# Fitting a minibinder to a CENP-V/GFA domain-containing protein

This site on a CENP-V/GFA domain-containing protein posed a mixed chemical problem. Aromatic rings and small hydrophobic side chains lay among charged groups, mostly on loops. A binder had to cover the nonpolar surfaces while compensating any polar groups that it removed from water.

Target sequence: MNATPDIVAAAQERSGGCLCGRIRFTVKGPAVYPHTCSCPHCQKLGGGPMMWWAGFAPDGVTWTNGVEPTWFETFPGEAKRGFCPDCGSRLAAIDSDVPELGIVVTALDNTSGADLVPVNQSFRDNNVRWLPQVPDTQKKSPVG

Starting 86-residue minibinder: MEKLDFEKFAKITKENFDEKREEAAESLKIAIRNIEEYPEAFEPEEKQYIFNNLREIISKLRFNAPTKEQLEEVRELFKELLELVQ

Backbone model:
């Protein structure tokens, strides 16, 4: 109910964790590529039409309760997803081609930062038909 | 700059996806590394846009064979990237 981390987070660091409180973390720095994803894995793992992701520099991520997520390899050797084994909360993503640690934005204690607003929807063609798509507001590639 | 072997990527179909998937994904990872090595060629936001698109295609390769339209999109992107990073 009370969200004290908001006062600290945007300039220095943000906090978050799983539903049951076993896994807690802080992240430093701005979010990289806040977006939603409607791929089949995000829909099955998240239990909704999309998951909300943002990337953070791995050096700025700390698991503050001394407990790291359990990892499930969604594609062996290429992609894994971190969750709390006690409560099931989805927390993080590591992909072999992505240098940032993906954080489930709804695992943050405060989700109101401007740098968390989605700028795109990955796998938008797999979006459910009753939900409007998140528009692509990224700056365009010089090739695009 | 590493040469991109786009012909292998263009031959991917639903029938041969598992056989060709890693070659296509590796070509895209090489393109990302080339862009990272040439910071003067791109503004940071331009790099991020390109990386986001390439990484989504890598992810789609993990699920399904790319469509003909997706392969054409990557071919055009590779051509423009090679010209920009020369």
């Amino acid at each position: 109910m009370n969200a004290t981390p908001d006062i600290v987070a945007a300039a220095q660091e943000r906090s978050g964790g799983c539903l049951c409180g076993r896994i807690r973390f802080t992240v430093k720095g701005p979010a990289v590529y806040p977006h939603t994803c409607s791929c089949p894995h995000c829909q099955k793992l998240g239990g909704g039409p999309m998951m909300w992701w943002a990337g953070f520099a791995p050096d700025g991520v700390t698991w503050t309760n001394g407990v790291e997520p359990t990892w499930f390899e969604t594609f062996p050797g290429e992609a894994k997803r971190g969750f709390c084994p006690d409560c099931g909360s989805r927390l993080a993503a590591i992909d072999s081609d992505v240098p940032e640690l993906g954080i489930v934005v709804t695992a943050l204690d405060n989700t109101s930062g401007a740098d968390l607003v989605p700028v795109n929807q990955s796998f938008r063609d797999n979006n459910v038909r009753w939900l409007p798509q998140v528009p692509d507001t990224q700056k365009k590639s010089p090739v695009g | 700059m590493e040469k991109l072997d786009f012909e292998k990527f263009a031959k991917i179909t639903k029938e041969n996806f598992d056989e060709k998937r890693e070659e296509a994904a590796e070509s895209l990872k090489i393109a990302i590394r080339n862009i990272e090595e040439y910071p003067e060629a791109f503004e940071p936001e331009e790099k991020q846009y390109i990386f986001n698109n390439l990484r989504e295609i890598i992810s789609k390769l993990r699920f399904n064979a790319p469509t003909k339209e997706q392969l054409e999109e990557v071919r055009e992107l590779f051509k423009e990237l090679l010209e920009l990073v020369q």

All structures and binding outcomes here were computed predictions, not measurements. Each mutant was built on and compared with the baseline, the best design up to that point. Residues belong to the binder unless assigned to the target.

## Helix 2 and its flanking helices

The first mutant was Ser59Lys + Glu80Lys. Ser59, on helix 2, had rested against target Phe123, and Glu80, on helix 3, against target Val143. The binder's predicted hold was stronger, and this mutant became the baseline. Lys59 kept its ring contact and hydrogen-bonded to target Ser122, while Lys80 had no stable partner. Longer reach at position 59 may have helped, but neither substitution was tested alone.

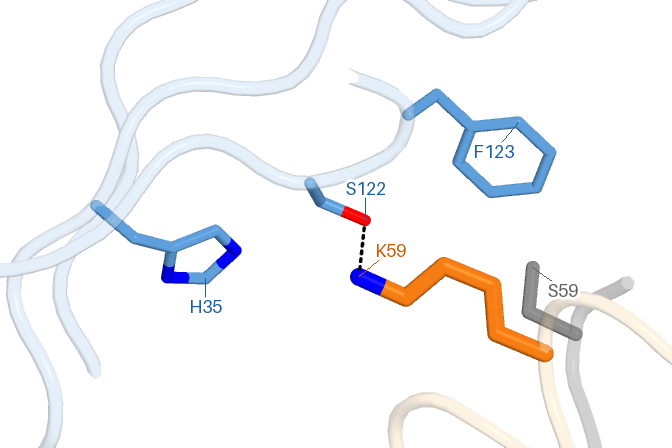
Ser59Lys, with the old side chain gray, the new one orange, and target His35, Ser122 and Phe123 blue. Each close-up shows one of several predicted models, with close polar atoms joined by dashes; the discussion ignores those that don't recur across predictions.

In Ser27Ala + Gln48Ala + Lys59Gln, Ser27 on helix 1 had made no lasting contact, Gln48 had grazed target Val32, and Lys59 had engaged target Ser122 and Phe123. The change greatly helped predicted binding, and all three substitutions were carried forward. Gln59 stayed against target Phe123 as the binder shifted. Met1 and Phe42 reached target Val143 and Pro142, respectively, and Leu4 formed a backbone-to-backbone hydrogen bond with target Val143. Alanine favors helices and might have supported this fit to the target's C-terminal tail, though no single substitution could be credited.

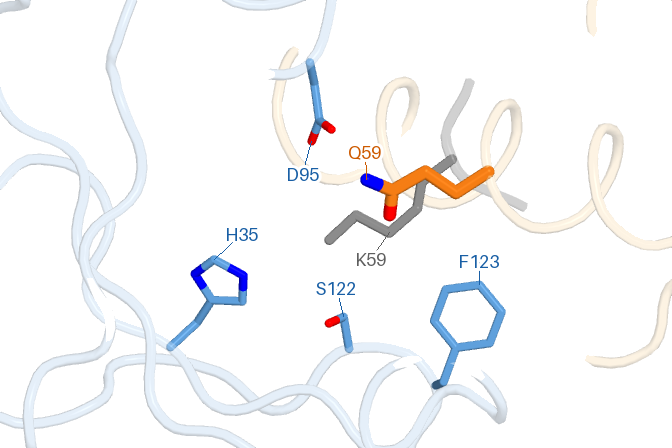
Lys59Gln beside target His35, Asp95, Ser122 and Phe123.

## The middle of helix 2 and the target's tail

Leu4Glu + Glu56Asn altered Leu4, which had lain against target Val143, and Glu56, which had touched target Ser122 and Phe123 and hydrogen-bonded to the latter's backbone. The complex was predicted to form far less readily. The binder could not be placed reliably, so the likely causes, a charge beside valine and a shorter side chain at 56, remained conjecture.

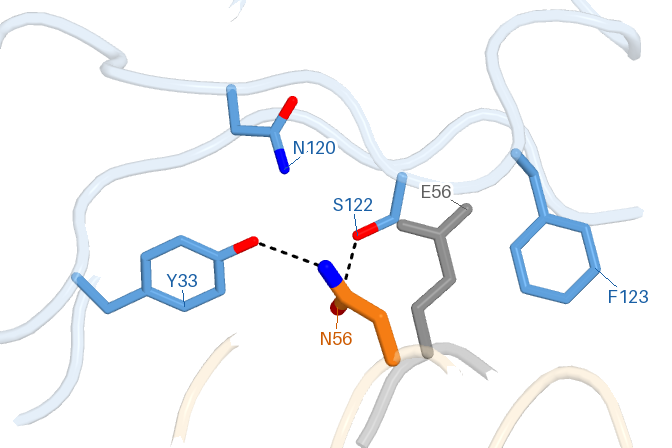
Glu56Asn with target Tyr33, Asn120, Ser122 and Phe123.

Before Phe42Ile + Asn52Ile, the loop residue Phe42 had covered target Pro142 and Val143, while Asn52 had met target Tyr33 and hydrogen-bonded to target Gln138. Afterward, the binder was expected to bind much more weakly. Ile42 lost the tail, and Ile52 retained the tyrosine contact without the hydrogen bond. The binder also shifted, losing the Met1 contact and the Leu4 backbone bond. Either isoleucine could have been responsible.

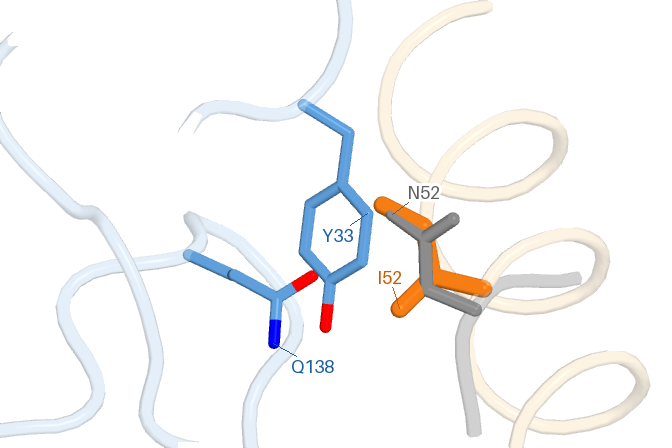
Asn52Ile near target Tyr33 and Gln138.

Of the residues replaced in Ala27Ser + Gln59Ser + Lys80Glu, only Gln59 had a steady partner, target Phe123. The prediction was for much weaker binding than the baseline's. Ser59 still touched that ring, but the binder moved and lost tail contacts at Met1, Leu4 and Phe42. This mutant amounted to the starting design with Gln48Ala, so that substitution alone could not account for the earlier gains.

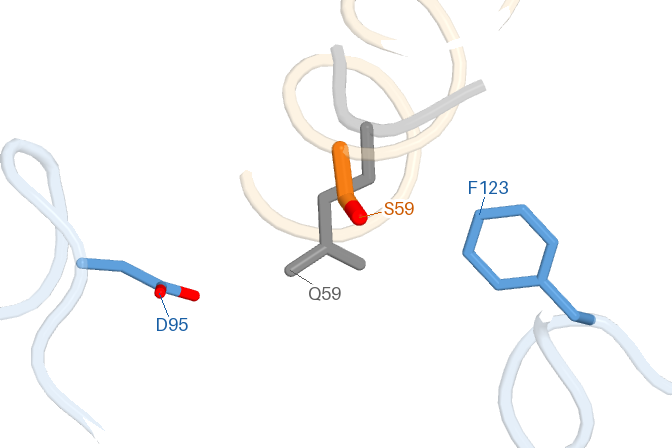
Gln59Ser with target Asp95 and Phe123.

Glu46Arg + Lys60Tyr replaced Glu46, which had run along target Lys139, Ser141 and Pro142, and Lys60, which had leaned on target Phe123. The modelled hold was weaker. Tyr60 kept its neighbor, but Arg46 lost the lysine and Phe42 left the tail. Positive charge near target Lys139 was a plausible liability.

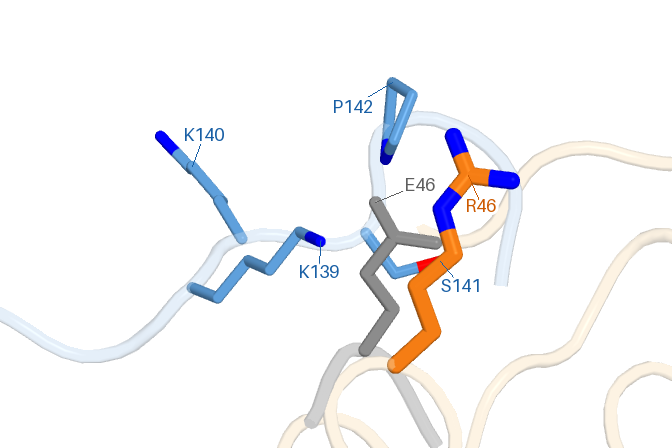
Glu46Arg alongside target Lys139, Lys140, Ser141 and Pro142.

Ala10Arg + Phe42Met changed two loop residues: Ala10 had brushed target Asp125, and Phe42 had covered target Pro142 and Val143. The change badly hurt predicted binding. Arg10 remained marginal, Met42 found no steady partner, and the Leu4 backbone bond disappeared. A flexible methionine probably replaced the broad aromatic face poorly.

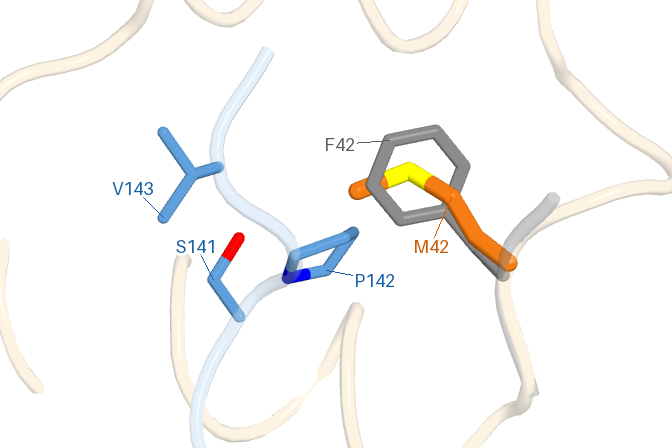
Phe42Met with target Ser141, Pro142 and Val143.

## The target's aromatic residues

In Phe6Asn + Ala41Leu + Phe63Tyr, Phe6 and Ala41 had skimmed target Gly144 and Pro142, respectively. Phe63 had nestled in a pocket formed by target Cys39, Pro40, His41, Phe75 and Phe123. The complex was expected to form much less readily. No dependable arrangement emerged, so contacts could not explain the result.

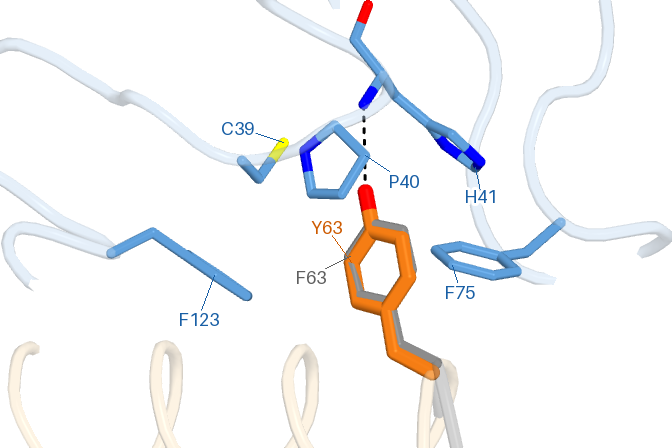
Phe63Tyr among target Cys39, Pro40, His41, Phe75 and Phe123.

Ala10Ser + Asn52Asp involved Ala10, at the fringe of target Asp125, and Asn52, the partner of target Tyr33 and Gln138. Following these substitutions, the binder was predicted to bind far more weakly. Its placement was again uncertain. Aspartate resembles asparagine in shape, but adds charge and lacks the amide hydrogen-bond donor, either of which could have mattered.

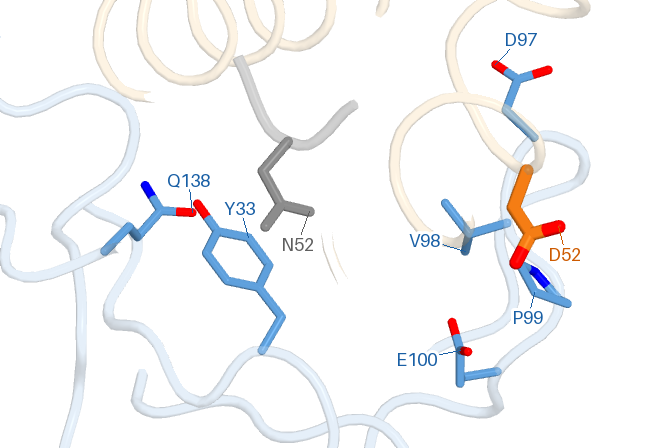
Asn52Asp, with the mutant superimposed on the earlier design's pose, near target Tyr33, Asp97, Glu100 and Gln138.

Phe63Thr + Phe78Ser exchanged the ring in the pocket and a helix 3 ring that had rested on target Asp97. Computed binding fell far below the baseline's. Thr63 only grazed target Phe75, Ser78 had no stable contact, and the binder shifted, giving up tail contacts. The small polar side chains probably left too much surface uncovered.

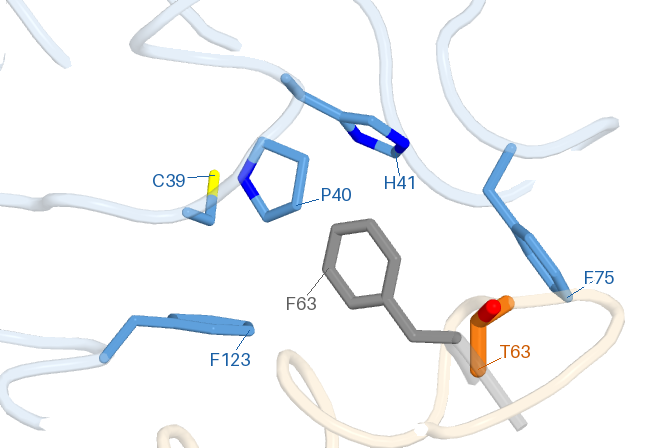
Phe63Thr with target Cys39, Pro40, His41, Phe75 and Phe123.

## The target's acidic patch

In Arg55Tyr + Phe78Lys, Arg55 had formed a salt bridge with target Asp95 and touched target Val98, while Phe78 had met target Asp97. The predicted hold was much weaker. Yet Tyr55 hydrogen-bonded to target Asp95, and Lys78 formed salt bridges with target Glu78, Asp95 and Asp97. Arg62 meanwhile lost its bridge to target Asp97. The new ion pairs may not have repaid the loss of existing ones and the cost of stripping water from charged groups.

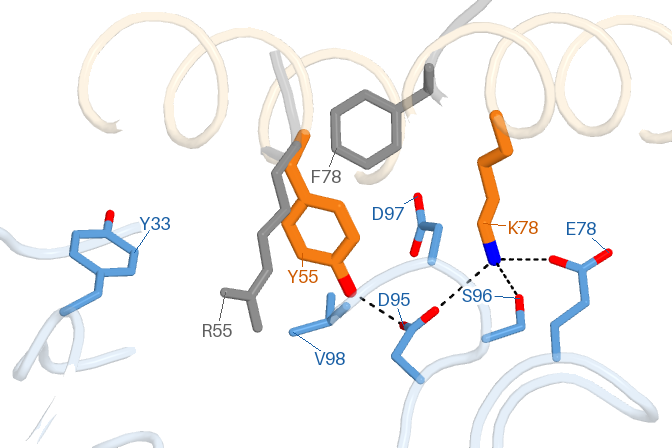
Arg55Tyr + Phe78Lys with target Tyr33, Glu78, Asp95, Ser96, Asp97 and Val98.

Lys3Asp + Lys60His + Arg75Val replaced three basic residues. Lys3 had brushed target Val143, Lys60 had touched target Phe123, and Arg75 had paired with target Glu78. The change hurt modelled binding. Asp3 and His60 kept similar contacts, but Val75 could not maintain the salt bridge. Reduced positive charge facing the acidic patch was a reasonable explanation.

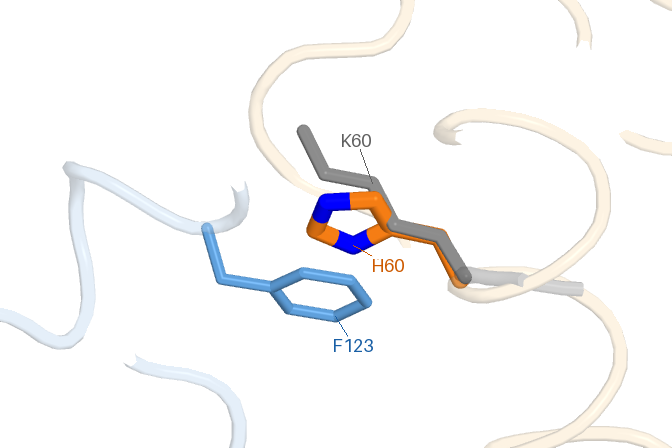
Lys60His beside target Phe123.

Phe42Val + Arg55Thr changed the ring against target Pro142 and Val143 and the arginine against target Asp95 and Val98. The complex was predicted to assemble far less readily. Val42 made no lasting contact, and Thr55 lost the salt bridge and scarcely reached target Val98. Shortening both side chains probably loosened two separate parts of the interface.

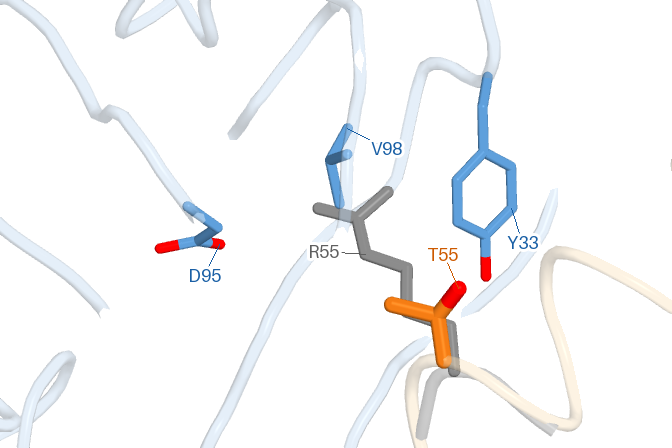
Arg55Thr near target Tyr33, Asp95 and Val98.

## Along helix 2, from tail to pocket

Before Glu46Asp + Asn52Asp, Glu46 had contacted target Lys139, Ser141 and Pro142, and Asn52 target Tyr33 and Gln138. Afterward, the binder was expected to bind much more weakly. Asp46 had no steady partner, and Asp52 barely reached its former neighbors. Position 46 had kept its charge, which suggested a need for length, although Asn52Asp could also have caused the decline.

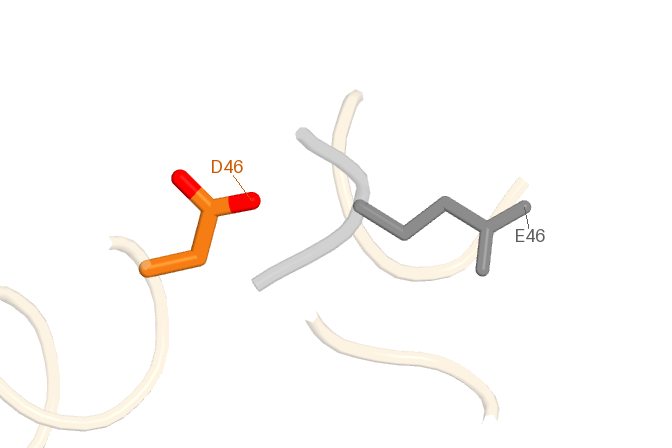
Glu46Asp, with the old binder superimposed on the new pose and no target residue near enough to draw.

Ala10Arg + Phe42Val + Phe63Tyr combined substitutions at the light contact with target Asp125, the ring on target Pro142 and Val143, and the ring in the pocket. Predicted binding was weakened relative to the baseline. Arg10 formed a salt bridge with target Asp125, and Tyr63 kept the pocket contacts while hydrogen-bonding to target His41. However, Val42 lost the tail, as had every replacement for Phe42, and the Leu4 backbone bond broke. These losses seemingly outweighed the polar gains.

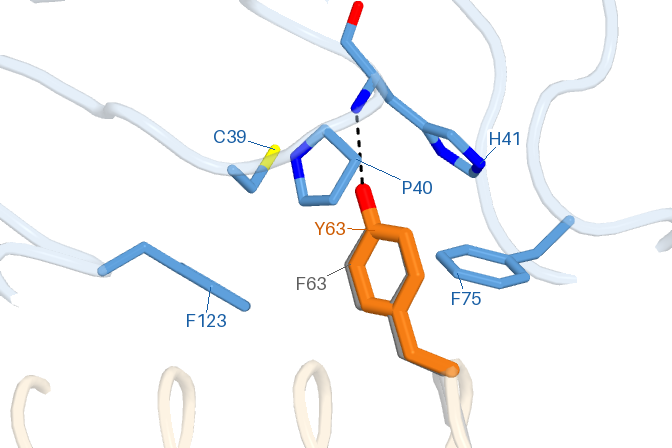
Phe63Tyr beside target Cys39, Pro40, His41, Phe75 and Phe123.

Glu46Asp + Phe63Trp shortened the side chain along target Lys139, Ser141 and Pro142 and enlarged the one in the pocket. The computed hold was far weaker. Asp46 retained only target Ser141, Trp63 no longer met target Phe123, and Arg55 lost its salt bridge. Preserving chemical class was apparently insufficient when size changed.

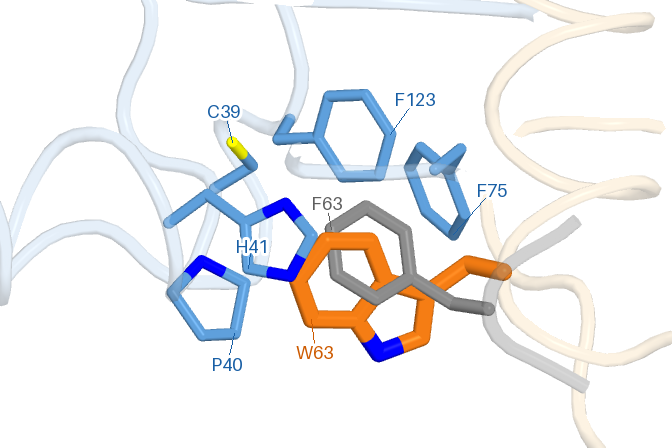
Phe63Trp with target Cys39, Pro40, His41, Phe75 and Phe123.

In Glu2Val + Glu56Asn, Glu2 had grazed target Val143, and Glu56 had hydrogen-bonded to the backbone of target Phe123. The change severely hurt predicted binding. Val2 had no stable contact, Asn56 bonded to target Ser122 instead, and the binder shifted, losing tail contacts at Met1, Leu4 and Phe42. Both mutants containing Asn56 fared poorly, consistent with a need for glutamate's reach or charge, though neither isolated it.

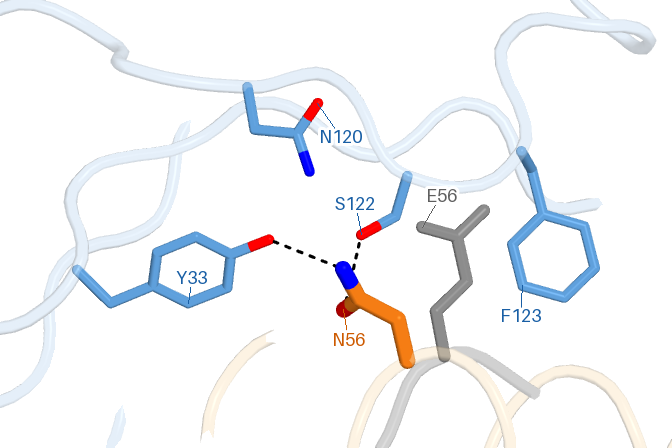
Glu56Asn near target Tyr33, Asn120, Ser122 and Phe123.

## The whole interface

The best design was the second mutant, which differed from the start by Ser27Ala + Gln48Ala + Ser59Gln + Glu80Lys. Its interface was modelled with confidence, and its predicted binding was far better than the starting design's.

Final sequence: MEKLDFEKFAKITKENFDEKREEAAEALKIAIRNIEEYPEAFEPEEKAYIFNNLREIIQKLRFNAPTKEQLEEVRELFKKLLELVQ

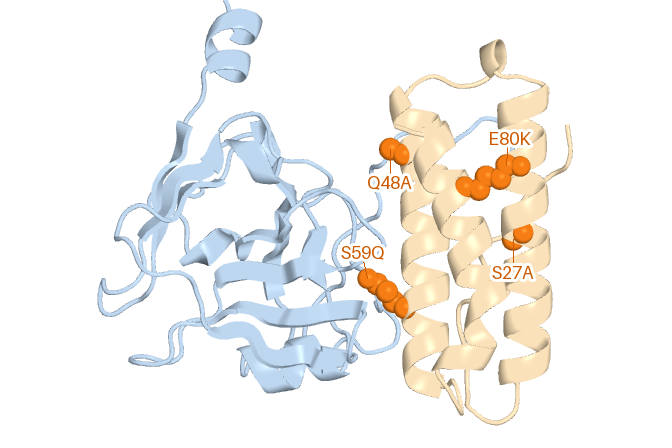
The final complex, with the target pale blue, the binder pale orange, and side chains that differ from the start as orange spheres.

The predictions favored a binder that held both the pocket and the tail, although preferences at single positions were inferred from combined substitutions. At the pocket they favored phenylalanine at 63, with tyrosine also able to fit in one model. At the tail they favored an aromatic ring at 42, glutamate at 46, and the contacts of Met1, Leu4 and Tyr49. Between these regions, the preferred design offered a neutral amide at 52, a long carboxylate at 56, and Gln59 and Lys60 against target Phe123. Arginines at 55, 62 and 75 matched the acidic patch, with Phe78 alongside.

The predictions disfavored mutants that shortened these side chains, replaced Phe42 with an aliphatic residue, put an acid at 52 or reversed the charge at 46. They also argued against adding salt bridges or hydrogen bonds at the expense of the tail contacts or existing ion pairs.